Target, a surfactin synthase thioesterase subunit from Lachnospiraceae: MEKTKLFFLPYAGGSAMGYMTMKRYMDTDLYEPVPLELAGRGSRANEPCYSSIEECLSDLYEKVKVQTANCSYAVFGHSLGAMIGFELLRYIEKKGDSNLLCGIFSGRVAPSVSFPGPVISSLGDKEFLEQFTKLESLPAEMLNNEKILEFIIPVLRADVALSEEYQYYENTPLLADIYVLYGKEDVLIEEEHIDKWKKETLNHCEITSFPGGHFYYKECVETFAKRLDEIMRRYC

Starting binder, a nanobody: QVQLQESGGGLVQAGGSLRLSCAASGNIFGNYFVGWYRQAPGKEREFVAAIIGPDKIEYADSVKGRFTISRDNAKNTVYLQMNSLKPEDTAVYYCASGWLDYWGQGTQVTVSS

In silico complex, binder last:
Amino acid sequence: MEKTKLFFLPYAGGSAMGYMTMKRYMDTDLYEPVPLELAGRGSRANEPCYSSIEECLSDLYEKVKVQTANCSYAVFGHSLGAMIGFELLRYIEKKGDSNLLCGIFSGRVAPSVSFPGPVISSLGDKEFLEQFTKLESLPAEMLNNEKILEFIIPVLRADVALSEEYQYYENTPLLADIYVLYGKEDVLIEEEHIDKWKKETLNHCEITSFPGGHFYYKECVETFAKRLDEIMRRYC
Amino acid sequence: QVQLQESGGGLVQAGGSLRLSCAASGNIFGNYFVGWYRQAPGKEREFVAAIIGPDKIEYADSVKGRFTISRDNAKNTVYLQMNSLKPEDTAVYYCASGWLDYWGQGTQVTVSS
């Protein structure tokens, strides 16, 4: 059996490789952090972005399956990645995969709660970006360069469209354990809506808050990595 | 573990040339964003040049025609050829990659008049 893997799904406008900057704070003797990159960015920049959640889940499942033939694994996702990660776990369990350990979902209320906000994915580039930056941050180095923005806006728009098209439906709760992480000052989070994650698993659900906002883990990298190590130690 | 390392900086007279290199310790080039930024003392970090996606190249207006970005995928290295250097090009030059998640430590370029 190979080392247990922790897959990382990006948030809207991010890349999975971004999480690898935190790898030096993780116990990589215990588990292997692995980027689970979405089409259209990072190492997959030459591929078209997804046009549906179903396409996204099918693609990601194939990537997980190839890498986990001989190991157990968990999935981490933040914001959009938490929504995708949750639906990916439902997809995986439907396929009967016994190597899945848990899901770690960050910075998002439970999937049963409608994520509020106007539909913005069809706006023109300038207005879209103005609305997007109210919800997610981008590096100033990207925001100040129109040529870079032309490249990334289609990716951001595709990610937001997936979130806007998402329709939660009640189904059998997960068998996998769920760990929910969030920042106490995250303006997108109401604590009563975080508690609704507990109904999404038949087994263990544990909720942890951190100081900080929507990107709390960038502010508290060592504490965040320690929490991931604690979670993964339960299974390794 | 992925790291970026710049080299090739130094002191040069105005009108001269330098070639900067950025080597990655992991395979993060290819079709990624990879580019150069610079920061002069007391100023914000500014864009210089980038390779975006598979083959789009963009330059800041202040360096067009003087600087050339290129990469060697076999060596996992990106280059910045800087010609006709001016004193206002004096800065620490940073290599960046991914979705600007990876940055090097920087290399000093000083152009004397």

The target site spans three stretches: Tyr11 to Arg24, a loop from Gly42 to Asn46, and Pro139 to Ile152, which mixes hydrophobic and charged side chains. Lys218 also lies in the site. Numbering is sequential along each chain, without an antibody scheme. All structures and binding changes here are computed predictions, not laboratory measurements.

## Trial 1

Q: Binder Asp101, in CDR3, rests against target Gly18. Does binding get worse or better with D101E?

A: Most likely neither, by prediction. The longer glutamate reaches target Ser15 with a hydrogen bond, to no evident benefit. The starting binder remains the parent sequence, on which the next trial builds.

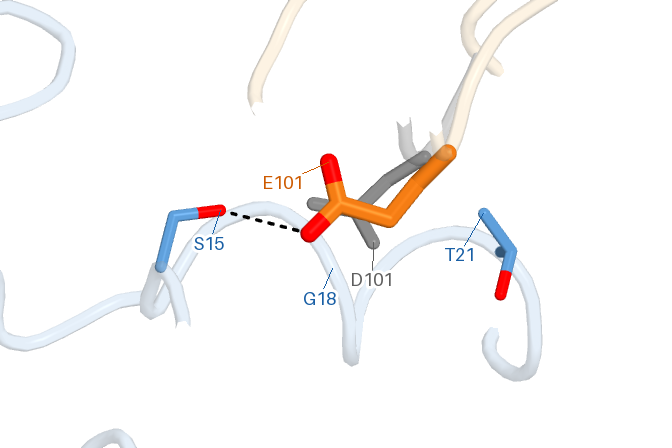
D101E near target Ser15, Gly18 and Thr21, with the old side chain gray, the new one orange and target residues blue. Only one of the repeated predictions is pictured each time, with dashes for its possible hydrogen bonds; some don't hold up in repeat predictions, and the text doesn't count them.

## Trial 2

Q: Binder Tyr32 (CDR1) touches target Gly42 and Ser43, Glu58 (CDR2) meets target Lys147, and Asp101 meets target Gly18. Does Y32K+E58D+D101L reduce the binder's hold?

A: Yes, the predicted hold falls sharply, and the parent sequence stays. The variant cannot be placed reliably, so no contacts explain the loss.

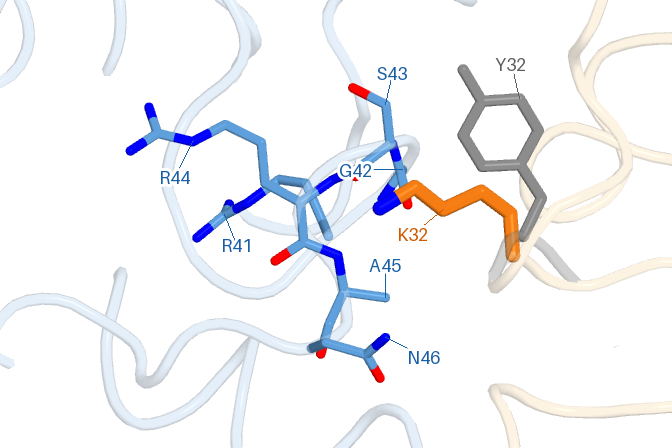
Y32K, overlaid on the parent sequence's pose, beside target Arg41 to Asn46.

## Trial 3

Q: Binder Pro54 (CDR2) touches target Asn46. In CDR3, Trp99 contacts target Ser15, Arg41, Met142, Ile152 and Val155, while Leu100 covers target Pro139, Glu141 and Met142. Does binding survive P54D+W99P+L100K intact?

A: No, it is predicted to weaken greatly, and the mutations are dropped. No dependable pose emerges, but stripping two hydrophobic side chains from around target Met142 is a plausible cause.

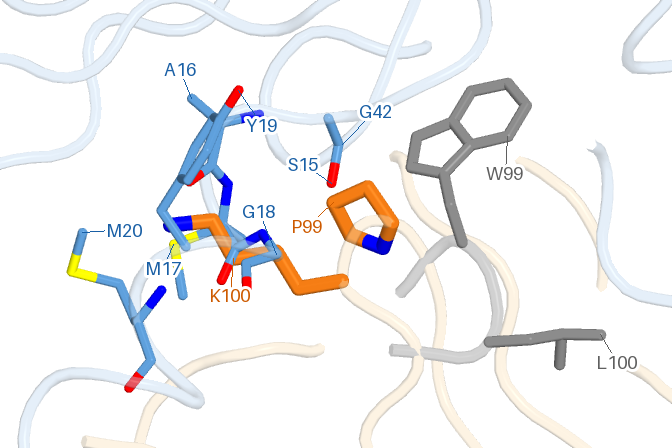
W99P+L100K, overlaid on the parent sequence's pose, with target Ser15 to Met20 and Gly42.

## Trial 4

Q: Binder Ile52, in CDR2, leans on target Phe151. Does I52L hurt or help binding?

A: It helps, by prediction, and joins the parent sequence. Leu52 touches target Ile148 as well as Phe151. Moving the side chain's branch outward probably gives a closer fit to this hydrophobic helix face.

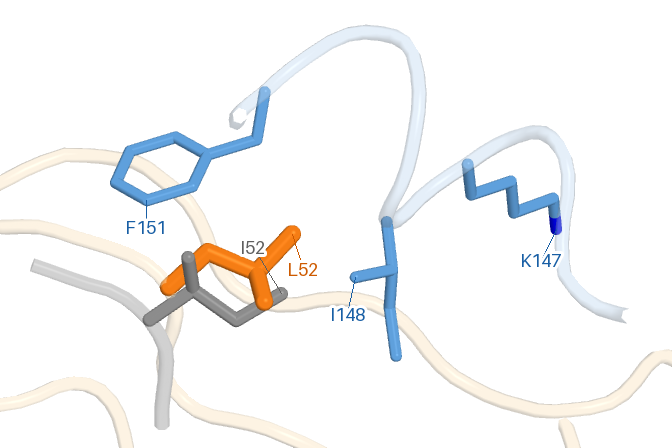
I52L with target Lys147, Ile148 and Phe151.

## Trial 5

Q: Binder Phe33 (CDR1) now touches target Met142, while binder Val34 and Ile57 have no regular target partner. Is binding worse or better with F33I+V34A+I57L?

A: Much worse, according to the prediction, so the parent sequence stands. Ile33 meets target Phe151 instead. Binder Tyr37 and Tyr102 lose hydrogen bonds to the target backbone at Glu141 and Met17, and binder Asp101 leaves target Gly18. Such scattered losses suggest that the whole binder shifts.

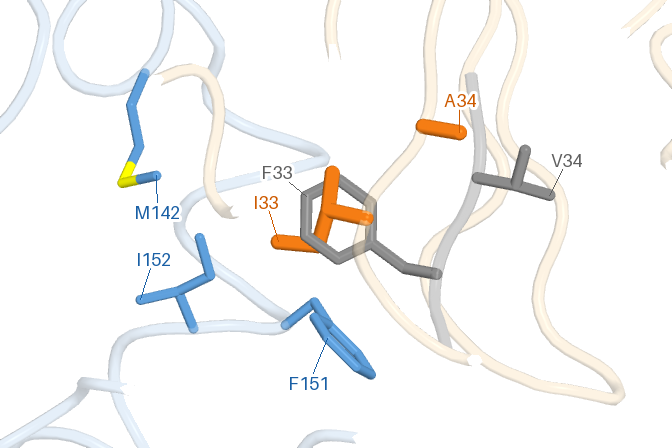
F33I+V34A with target Met142, Phe151 and Ile152.

## Trial 6

Q: In CDR3, Gly98 grazes target Ser15, Leu100 covers target Pro139, Glu141 and Met142, and Asp101 touches target Gly18. Does G98V+L100F+D101E loosen the binder's hold?

A: No, the modelled hold becomes firmer, and all three are kept. Val98 reaches target Met17, Phe100 retains leucine's partners, and Glu101 adds a salt bridge to target Lys218. Binder Gln1 and Tyr102 gain hydrogen bonds to the target backbone, and binder Lys56 meets target Phe151, though binder Trp99 leaves target Ser15 and Arg41. More hydrophobic contact and charge pairing may both contribute, although D101E alone makes little difference in trial 1.

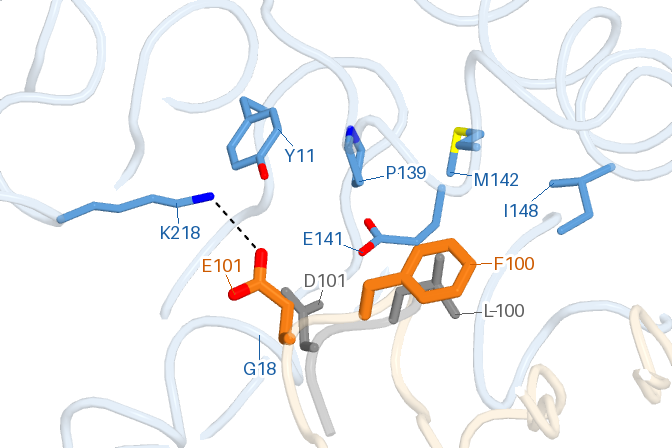
L100F+D101E with target Gly18, Pro139, Glu141, Met142 and Lys218.

## Trial 7

Q: Binder Tyr32 lies against target Ser43 and Ala45, Gly53 (CDR2) skims target Phe151, and Glu101 pairs with target Lys218. Does binding come through Y32R+G53N+E101D intact?

A: No, computed binding weakens greatly, and the parent sequence is unchanged. Asn53 contacts target Phe151 and binder Arg45 pairs with target Glu141, but Arg32 and Asp101 find no stable partner, and binder Val98 leaves target Met17. Aspartate may be too short to reach target Lys218.

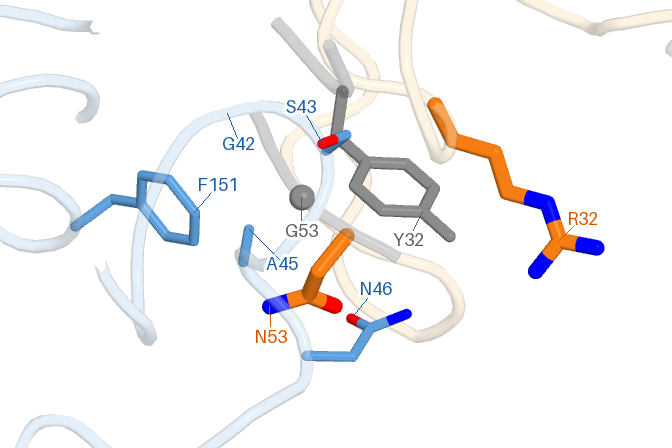
Y32R+G53N with target Ser43, Ala45 and Phe151.

## Trial 8

Q: Binder Phe33 and Gly53 brush target Ile148 and Phe151, respectively. Binder Val98 touches target Met17, and Phe100 covers target Pro139, Glu141 and Met142. Does F33Q+G53N+V98A+F100I hurt or help?

A: It hurts predicted binding badly and is set aside. The pose is uncertain, though smaller side chains at 98 and 100 could cover less hydrophobic surface.

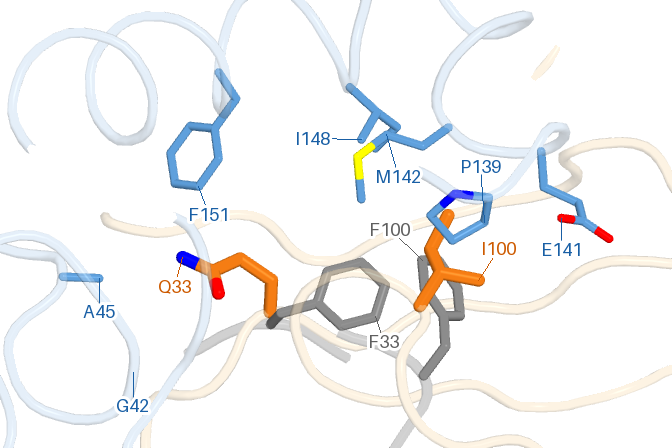
F33Q+F100I, overlaid on the parent sequence's pose, with target Pro139, Met142, Ile148 and Phe151.

## Trial 9

Q: Binder Asn27 (CDR1) and Gly53 lightly touch target Met17 and Phe151, respectively, and Glu58 rests on target Lys147. Does binding get worse or better with N27V+G53I+E58Q?

A: Far worse, as modelled, so none is kept. Val27 settles against target Met17, Gln58 retains its partner, and Ile53 only grazes target Ala45. Binder Phe100 loses target Pro139, and hydrogen bonds to target Thr21 and Arg24 disappear. Bulk at 53 or lost charge at 58 may be responsible.

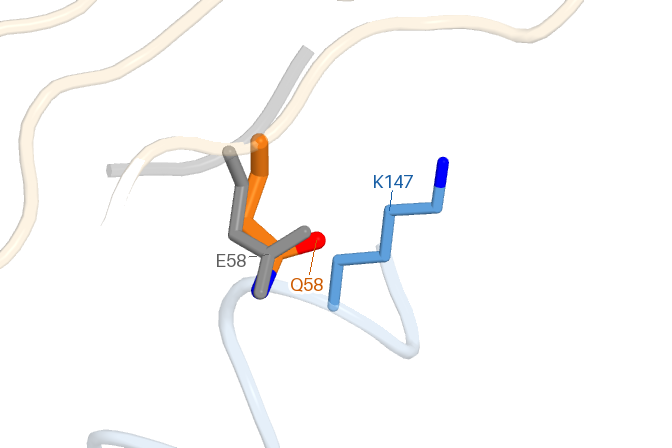
E58Q with target Lys147.

## Trial 10

Q: Binder Ile28 (CDR1) skims target Met17, while Val98, Phe100 and Glu101 keep their trial 6 contacts. Does I28T+V98G+F100L+E101D reduce the binder's hold?

A: Yes, the expected hold is much reduced, and the parent sequence remains. Thr28 and Gly98 lose target Met17, Leu100 misses target Pro139, and Asp101 lacks the salt bridge. New contacts from binder Phe33 and Arg45 apparently cannot compensate. The reversal supports the value of trial 6, although I28T may share the blame.

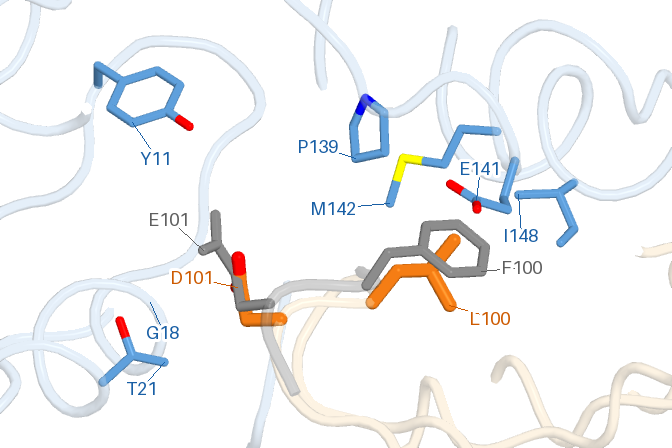
F100L+E101D with target Gly18, Pro139, Glu141 and Met142.

## Trial 11

Q: Binder Asn31 (CDR1) hydrogen-bonds to target Ser15, the backbone of Tyr59 (CDR2) to target Lys147, and Tyr102 (CDR3) to the target backbone at Met17 and Thr21. Binder Pro54 touches target Asn46. Does binding survive N31F+P54L+Y59L+Y102R intact?

A: No, it weakens severely in the prediction, and the variant is discarded. Lost side-chain hydrogen bonds at 31 and 102 could matter, but there is no trustworthy pose to check.

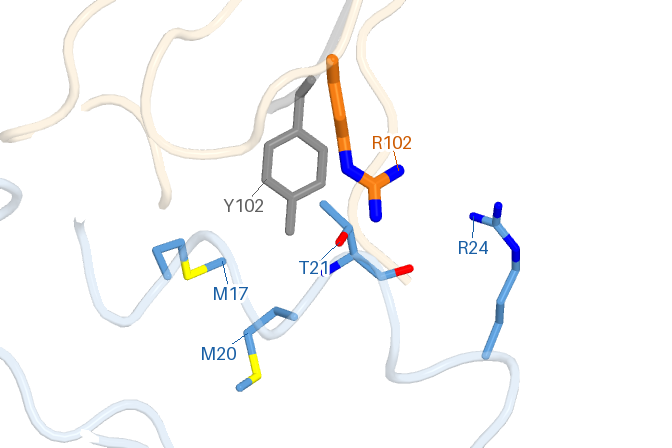
Y102R, overlaid on the parent sequence's pose, with target Met17, Met20, Thr21 and Arg24.

## Trial 12

Q: Binder Gly30 (CDR1) brushes target Gly42 and Ser43, and Leu52 sits on target Ile148 and Phe151. Binder Asn31 and Tyr102 make the hydrogen bonds just described. Does G30N+N31T+L52F+Y102V hurt or help?

A: It hurts computed binding greatly, leaving the parent sequence in place. The new contacts cannot be read with confidence. As in trial 11, Asn31 and Tyr102 are both replaced, suggesting that at least one matters.

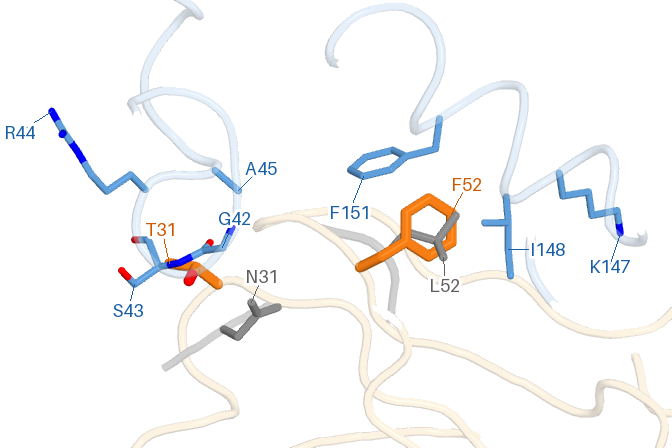
N31T+L52F, overlaid on the parent sequence's pose, with target Gly42, Ser43, Ile148 and Phe151.

## Trial 13

Q: Binder Gly30 brushes target Gly42 and Ser43, Tyr32 touches target Ser43 and Ala45, Val34 has no regular target partner, and Lys56 (CDR2) lies on target Phe151. Is binding worse or better with G30S+Y32S+V34A+K56R?

A: Better, the prediction says, and all four enter the parent sequence. Arg56 keeps target Phe151 and adds a salt bridge to target Glu150. Ser32 meets target Gly42, while contacts at 30 and 34 are unchanged. Binder Asn31 gains target Asn46, and binder Gln1 replaces Tyr102 in bonding to target Thr21. The new charge pair is a likely contributor, though no trial isolates it.

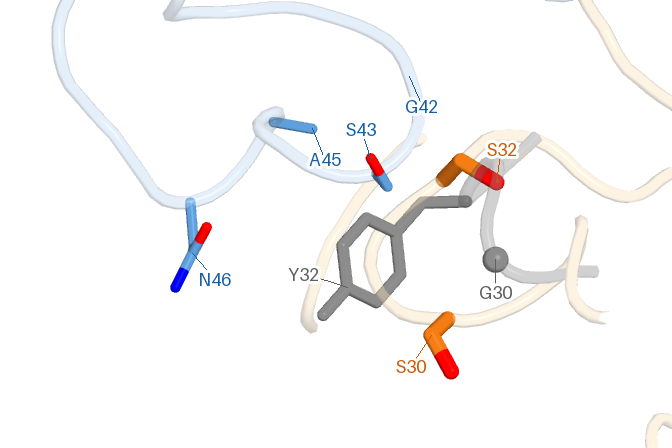
G30S+Y32S with target Gly42, Ser43, Ala45 and Asn46.

## Trial 14

Q: Binder Ser30 grazes target Gly42 and Ser43, Arg56 engages target Glu150 and Phe151, and Val98 touches target Met17. Does S30G+R56Y+V98I loosen the hold?

A: Yes, the predicted hold is reduced, and the mutations are dropped. Tyr56 and Ile98 retain target Phe151 and Met17, and Gly30 skims target Ser43. Neutral tyrosine cannot form the salt bridge, which probably explains part of the decline.

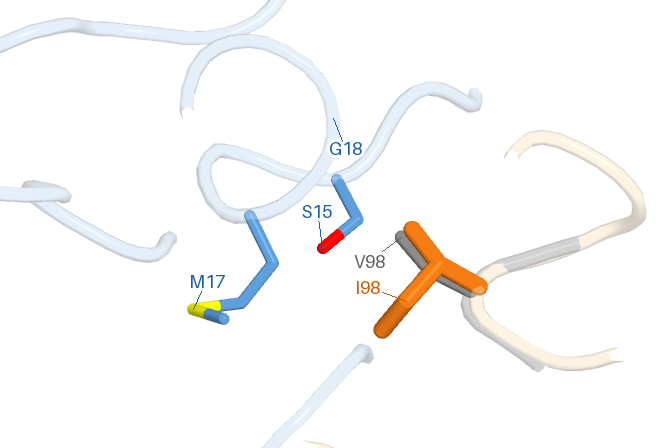
V98I with target Ser15, Met17 and Gly18.

## What the target wants

The best design comes from trial 13, carries G30S+Y32S+V34A+I52L+K56R+G98V+L100F+D101E, and is predicted to bind far better than the start.

Its sequence: QVQLQESGGGLVQAGGSLRLSCAASGNIFSNSFAGWYRQAPGKEREFVAAILGPDRIEYADSVKGRFTISRDNAKNTVYLQMNSLKPEDTAVYYCASVWFEYWGQGTQVTVSS

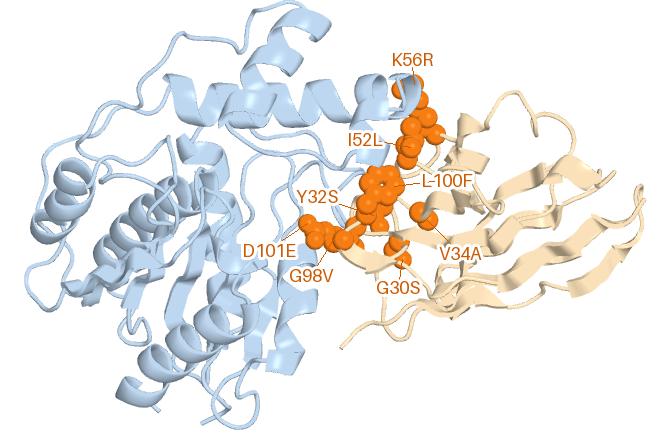
The final complex, with the target pale blue, the binder pale orange and side chains that differ from the start as orange spheres.

The predictions favor a hydrophobic center: binder Leu52 on target Ile148 and Phe151, binder Trp99 and Phe100 around target Met142, and binder Val98 on target Met17. Only Leu52 shows a benefit in isolation.

Around it, they favor long charged side chains, with binder Arg56 facing target Glu150 and binder Glu101 facing target Lys218. They also favor keeping binder Glu58 by target Lys147, small polar residues at binder positions 30 to 32 beside the target's Gly42 loop, and binder Tyr102 bonded to the target backbone.

They disfavor shrinking the hydrophobic CDR3 residues, introducing proline or lysine at 99 and 100, enlarging binder Gly53, and replacing binder Asn31, Phe33, Pro54 or Tyr102. Each of these cautions rests on combined mutations, so the cost of any one change remains uncertain.